The target is a YlxR domain-containing protein from Chloroflexota. Its binding site centres on an exposed strand, flanked by a helical surface, several loops and the start of the chain.

Target sequence: MIRLVRTSDGVFVDLKGKQAGRGAYLHDKLSCWARGMKGALANALKTELNDDDRVRLEEFMKSLPAEQAEPSG

The starting design is a minibinder of 93 residues: SSEEELERALIRLLRRYAERGRPPLSEDEIIEVLAQILRNFRVKYIGSIEEQIEDMKRQLRRYGEVTIFIGGYRVRVVRDKNGNYRIYLERID

Computed backbone of the complex, before any changes:
């Protein structure tokens, strides 16, 4: 799980889980992060994601493994 | 893939805890559920499972809630006034 933290400076990735603030935990999977970015993450952190937050998070998402397997029924 | 199978199995487990009418979970029970969640996400996080559990416990005490995103689902763990815990599971499109 990867922690995202709301700080007074915005929303950041908190890889060690030690930064003070309200956090949310994300599965390290690109599709999970992409869904969260649509609004559910902002809701969980009780803040809006500004442009700097979105750029920062989207840049980190480039390091996430892409889902290659199709969902099995 | 086996990762998708583990994710589905975890979601089935969480759905049972999230069923309406279930009694709330004790602190020991929620710690075990959080540990099960974290064990399913190996090598992809930094720090120990114990440290992440301690952080989640701090958030539950401070904010009354912690949110976890697993696949296409949002998992909310909410601390009630009696010091027990409820789990809410919701699909996110």

None of these binders has been made or tested, and their structures and outcomes are all predictions. Each trial applies substitutions to the working design, the best binder so far, and is ranked against it.

## Trial 1

What happens with glutamate in place of Lys44, glutamine in place of Met56 and isoleucine in place of Phe69?

The variant ranks far lower. In the starting binder, loop residue Lys44 rests on target Asp28, helical Met56 on target Tyr25, and strand residue Phe69 on the target's hydrophobic patch of Leu26, Ala40, Leu41 and Ala44. The variant cannot be placed reliably, so its contacts are unknown and no single substitution can be blamed.

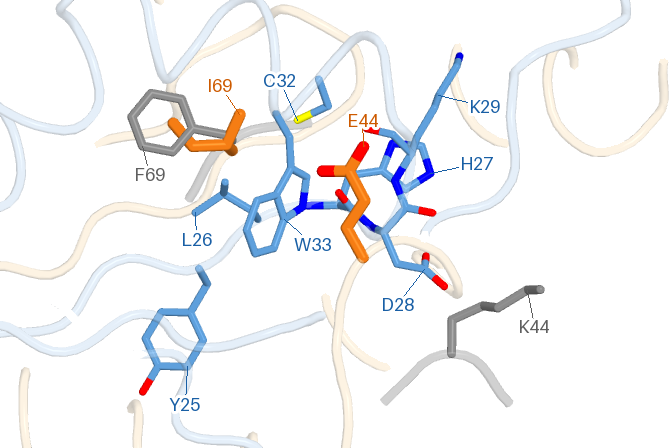
Isoleucine at 69 and glutamate at 44 are overlaid on the earlier pose near target Leu26 and Asp28, with old side chains gray, new ones orange and target residues blue. These views use one predicted model apiece and draw its polar contacts as dashes; the text goes by what most predictions agree on, which may be fewer bonds.

## Trial 2

How does the binder fare with histidine in place of Phe69 and threonine in place of Asp93?

It ranks far lower, again without a dependable pose. The binder's terminal Asp93 only grazes target Arg35 and Lys38, so the likelier cause is polar histidine facing the hydrophobic patch.

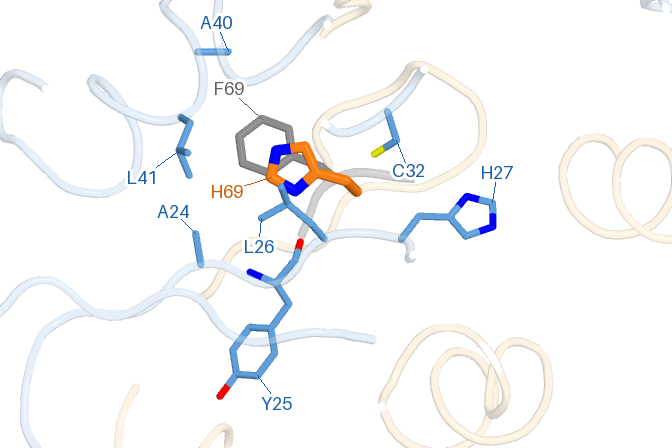
Histidine at 69 is overlaid on the earlier pose near target Leu26, Ala40 and Leu41.

## Trial 3

What about leucine in place of Arg8 and isoleucine in place of Glu51?

The rank is about the same, and neither is kept. Both helical positions start without lasting target contacts. Leu8 still has none, while Ile51 reaches target Gly17 to no evident benefit.

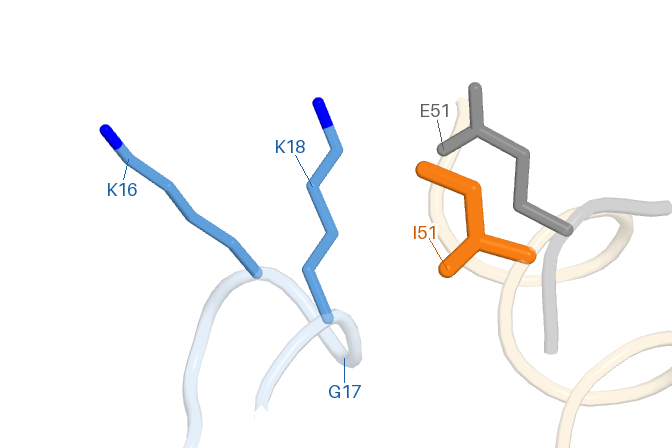
Isoleucine at 51 is shown with target Lys16, Gly17 and Lys18.

## Trial 4

What follows from glutamine in place of Phe41 and isoleucine in place of Phe69?

A far lower rank follows. In the binder's loop, Gln41 keeps phenylalanine's contacts with target Met1 and His27 and adds a hydrogen bond. Ile69 preserves the backbone pairing with target Tyr25 and His27, but loses target Leu41 and Ala44 while gaining Cys32. A short, branched side chain probably covers the patch less well than a ring.

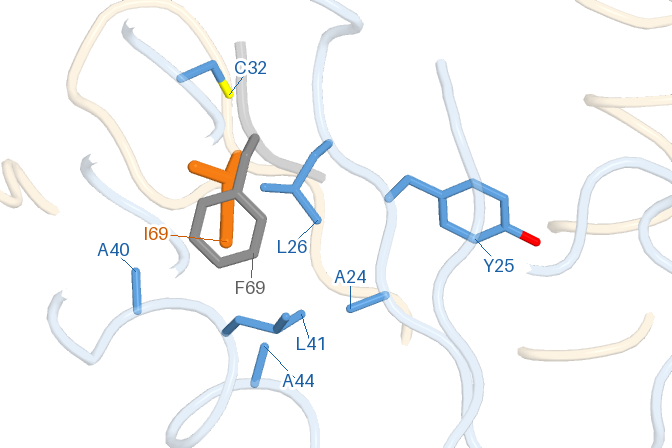
Isoleucine at 69 appears with target Leu26, Cys32, Ala40, Leu41 and Ala44.

## Trial 5

What comes of arginine in place of Glu4, valine in place of Lys44 and tyrosine in place of Glu51?

This design ranks far lower. Val44 lies against target Ile2 instead of Asp28, and binder Gly71 loses its backbone hydrogen bond to target His27. Those changes may outweigh the new salt bridge from Arg4, in the first helix, to target Glu70. Tyr51 finds no regular partner.

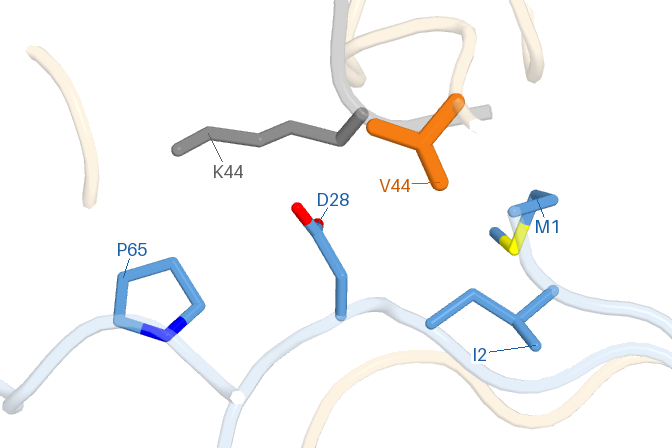
Valine at 44 is shown with target Met1, Ile2 and Asp28.

## Trial 6

How do methionine in place of Ile46 and leucine in place of Ile92 affect the design?

It ranks higher and becomes the working design. Loop position 46 moves from target Leu15 to Lys16 and Gly17, perhaps helped by methionine's flexible reach, and binder Val43 now meets target Met1. Near the binder's end, Leu92 keeps target Ala40 but releases Arg35, which also no longer sits near the like charge of binder Arg91. Either substitution could supply the gain.

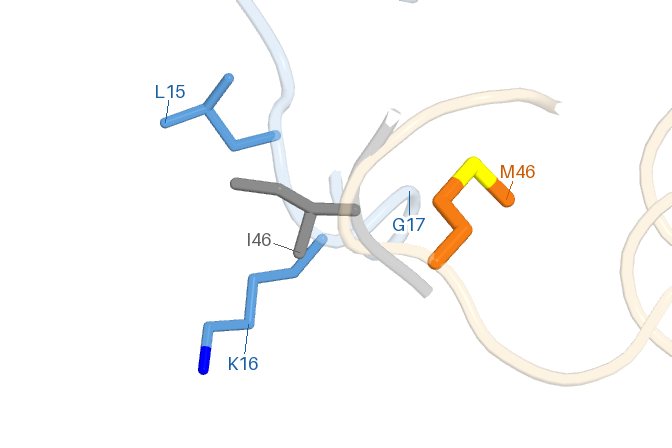
Methionine at 46 appears with target Leu15, Lys16 and Gly17.

## Trial 7

What is the effect of isoleucine in place of Met56, aspartate in place of Gln59 and phenylalanine in place of Val66?

Together they rank far lower. Helical Gln59 hydrogen-bonds to target Arg3 and the backbone of target Gly21 and Gly23. The shorter Asp59 gives up those backbone bonds, though it pairs with Arg3 and bonds to target Tyr25. Positions 56 and 66 still touch Tyr25, but the bulkier Phe66 may crowd the binder's strand.

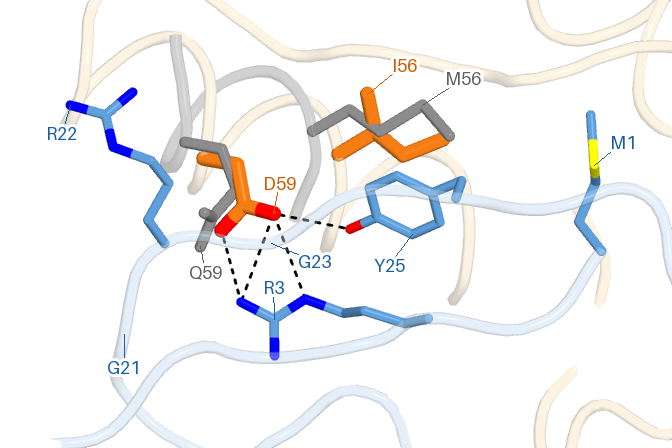
Aspartate at 59 and isoleucine at 56 are shown with target Arg3, Gly23 and Tyr25.

## Trial 8

Where does the binder rank with tryptophan in place of Tyr63 and leucine in place of Phe69?

It ranks lower. Helical Trp63 lies against target Gly21 and Arg22, as tyrosine does. Leu69 retains the strand pairing but loses target Leu41 and Ala44, suggesting that the patch needs breadth as well as hydrophobicity.

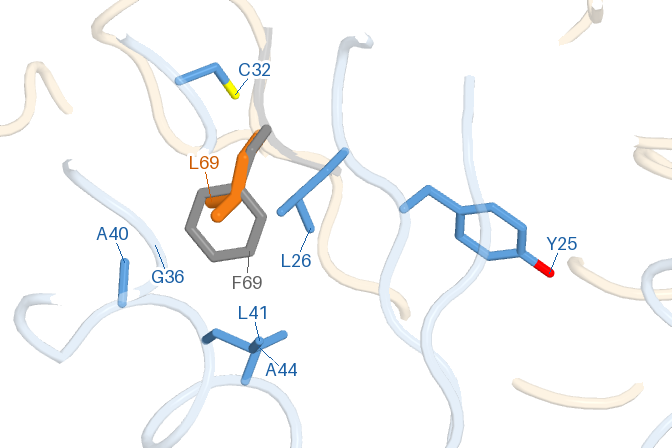
Leucine at 69 appears with target Leu26, Ala40, Leu41 and Ala44.

## Trial 9

What happens with arginine in place of Glu7, glutamine in place of Phe41 and methionine in place of Gln59?

The result ranks far lower. Reversing the charge at helical position 7 removes a salt bridge to target Lys29, and Met59 lacks the amide that bonds to target Arg3, Gly21 and Gly23. Gln41 stays against target Met1 and His27. The lost polar links are plausible causes, though none is isolated.

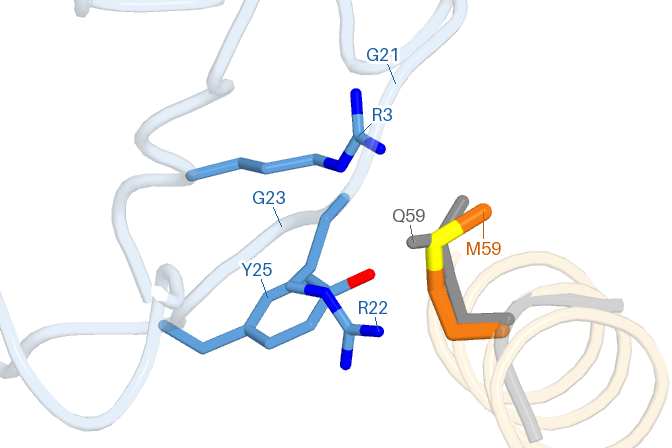
Methionine at 59 is shown with target Arg3, Gly21 and Gly23.

## Trial 10

What about arginine in place of Gln36, glycine in place of Arg42 and aspartate in place of Glu65?

The rank hardly moves, and the working design stays. Helical position 36 has no regular target partner either way. Gly42 keeps the loop's hydrogen bond to target Met1, which uses only backbone atoms. On the strand, Asp65 trades a glancing contact with target Lys46 for a salt bridge to target Arg22, without net benefit here.

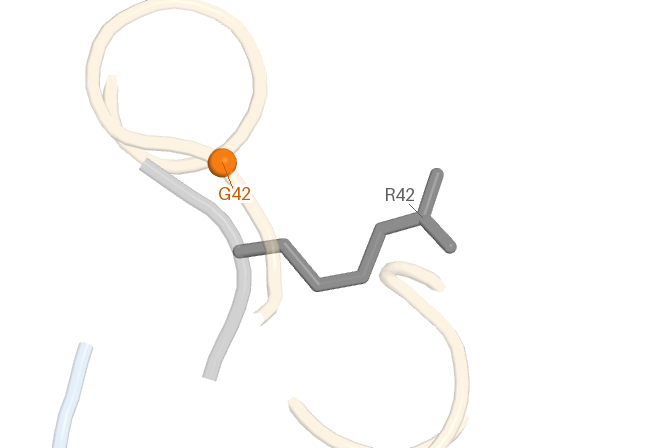
Glycine at 42 is shown with no target residue near enough to draw.

## Trial 11

How does the design respond to serine in place of Asp55, valine in place of Met56 and valine in place of Phe69?

It ranks far lower. Helical Ser55 gains hydrogen bonds to target Gly17 and Tyr25, and Val56 still touches Tyr25. However, Val69 reaches only target Leu26 and Cys32, leaving Ala40, Leu41 and Ala44. That retreat probably contributes, as may the shift of binder Met46 away from target Lys16 and Gly17.

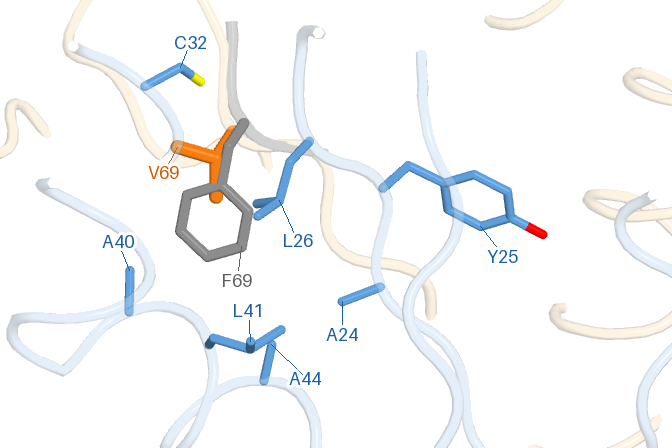
Valine at 69 appears with target Leu26, Cys32, Ala40, Leu41 and Ala44.

## Trial 12

What comes of aspartate in place of Arg42, proline in place of Lys44 and isoleucine in place of Met46?

The altered loop ranks far lower. Positions 42 and 44 lose their backbone bonds to target Met1, and Lys44's salt bridge to target Asp28 disappears. Ile46 lands on target Met1 and Ile2 instead of Lys16 and Gly17. Proline, which restricts the backbone and has no amide hydrogen, may be reshaping the loop.

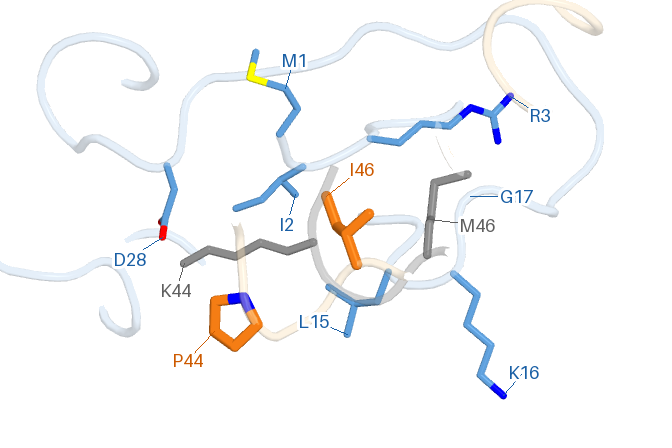
Isoleucine at 46 and proline at 44 are shown with target Met1, Ile2 and Asp28.

## Trial 13

What follows from methionine in place of Phe41 and aspartate in place of Tyr63?

The pair ranks far lower. Met41 keeps the contacts with target Met1 and His27. Asp63 forms a salt bridge with target Arg22 but no longer covers target Gly21, and binder Arg62 approaches the like charge of target Arg3. A charge pair seems a poor exchange for a ring lying along this target loop.

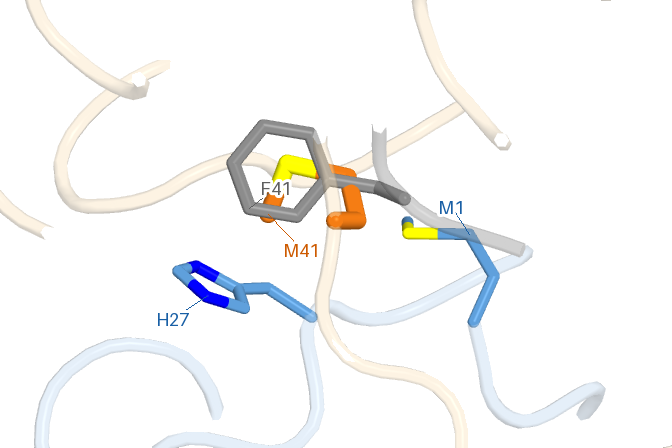
Methionine at 41 appears with target Met1 and His27.

## Trial 14

How does the binder fare with glutamate in place of Gln59, isoleucine in place of Gly71 and glutamate in place of Arg74?

Its rank is far lower. Glu59 forms a salt bridge with target Arg3, but Ile71 loses the backbone bond to target His27, and binder Glu7 parts from target Lys29. The loop at 71 may need glycine's small size or flexibility. Strand position 74 only brushes the target either way, though its charge reversal could also matter.

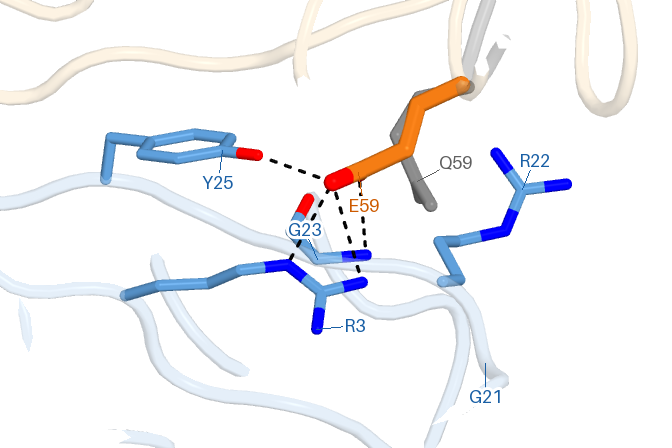
Glutamate at 59 is shown with target Arg3, Gly23 and Tyr25.

## Trial 15

What is the effect of glutamate in place of Gln59, aspartate in place of Glu65 and serine in place of Thr67?

The combination ranks higher, and all three enter the working design. Glu59 exchanges glutamine's hydrogen bonds for a salt bridge to target Arg3 and a hydrogen bond to target Tyr25. Asp65 pairs with target Arg22 and Lys46. Ser67 leaves target Ala44 but keeps its backbone bond to Tyr25.

Matching acids to this basic surface plausibly helps. Yet both acids appear in earlier trials that bring no gain, so the credit belongs to the set.

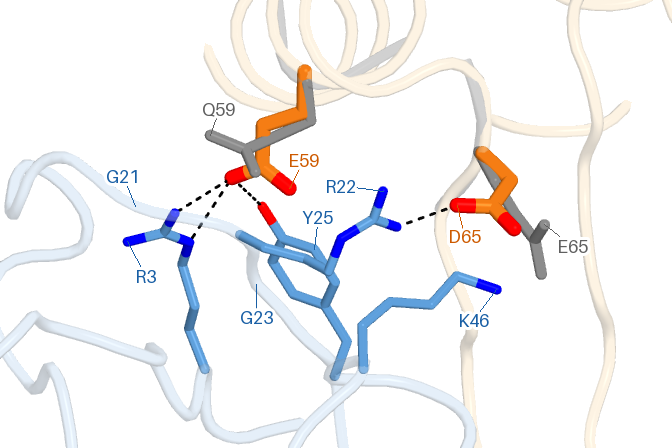
Glutamate at 59 and aspartate at 65 appear with target Arg3, Arg22, Tyr25 and Lys46.

## Trial 16

What happens with leucine in place of Lys44 and glutamine in place of Tyr63?

The variant ranks far lower, and its position on the target is uncertain. Leucine cannot reproduce the salt bridge to target Asp28, and glutamine has no ring to lay against target Gly21 and Arg22. Either loss might be responsible.

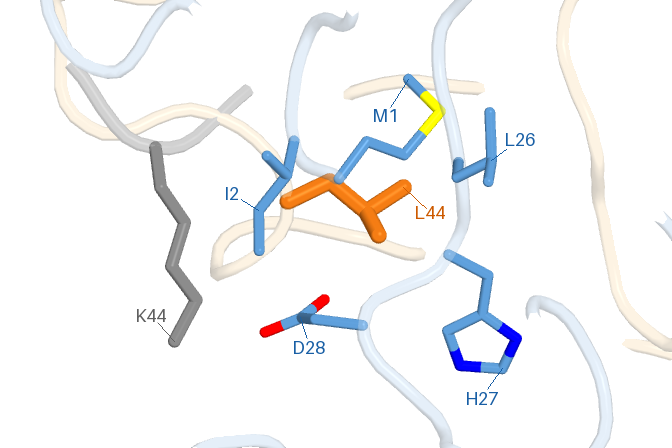
Leucine at 44 is overlaid on the earlier pose near target Met1, Ile2 and Asp28.

## Trial 17

What about isoleucine in place of Met56 and phenylalanine in place of Tyr88?

The two designs rank about level, so neither substitution is adopted. Ile56 rests on target Tyr25 as methionine does, suggesting that either hydrophobic side chain serves. Strand position 88 makes no lasting target contact before or after.

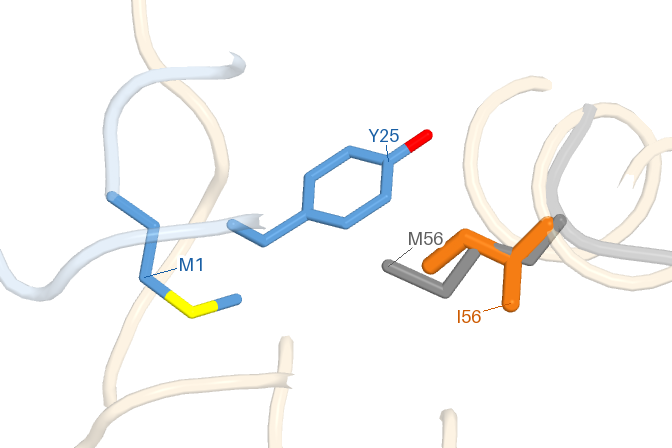
Isoleucine at 56 is shown with target Met1 and Tyr25.

## Trial 18

Where does the binder rank with lysine in place of its own Gly21 and methionine in place of Phe41?

Its rank is essentially unchanged, and the working design stands. Loop residue Lys21, like glycine, has no regular target partner. Met41 keeps target His27 but loses Met1, and binder Lys44 loses its salt bridge to target Asp28. A new bond from binder Glu59 to target Gly23 may compensate.

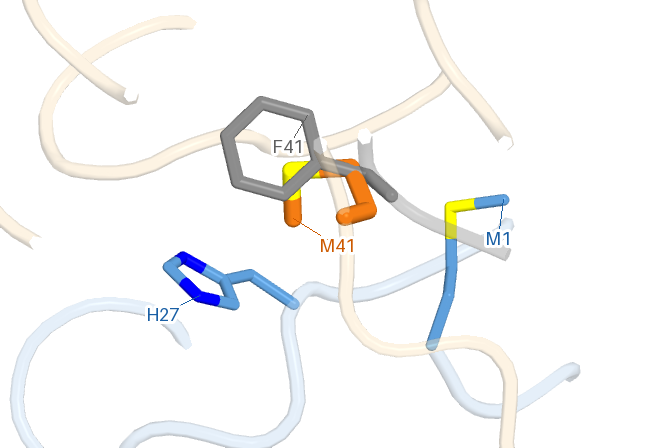
Methionine at 41 appears with target Met1 and His27.

## The design and its interface

Which design ranks highest overall?

The design from trial 15 does, ranking above the start with Met46, Glu59, Asp65, Ser67 and Leu92.

Its sequence is: SSEEELERALIRLLRRYAERGRPPLSEDEIIEVLAQILRNFRVKYMGSIEEQIEDMKRELRRYGDVSIFIGGYRVRVVRDKNGNYRIYLERLD

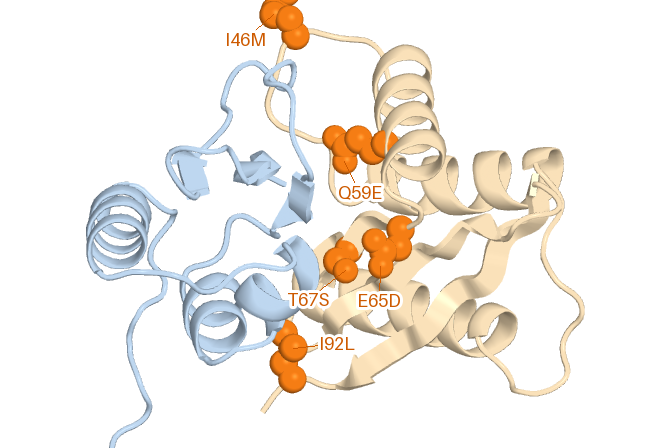
The final complex shows the target in pale blue and the binder in pale orange, with side chains that differ from the start as orange spheres.

What does this target want from a binder?

The predictions favor a binder strand that pairs with target Tyr25 and His27 through positions 67 and 69, with phenylalanine at 69 spanning the hydrophobic patch. Hydrophobic side chains at binder positions 56, 66 and 68 surround target Tyr25. They also favor an aromatic ring at 63 and, in combination with Ser67, glutamate at 59 and aspartate at 65 facing target Arg3, Arg22 and Lys46.

The favored binder loop holds target Met1 through its backbone, with lysine at 44 beside target Asp28 and phenylalanine or methionine at 41. Met46 and Leu92 are supported only as a pair.

The changes to avoid are smaller or polar residues at 69, replacement of Lys44, loss of the ring at 63 and bulk at 71. Each occurs only in lower-ranked designs, though always alongside other substitutions. A new salt bridge does not by itself ensure better predicted binding.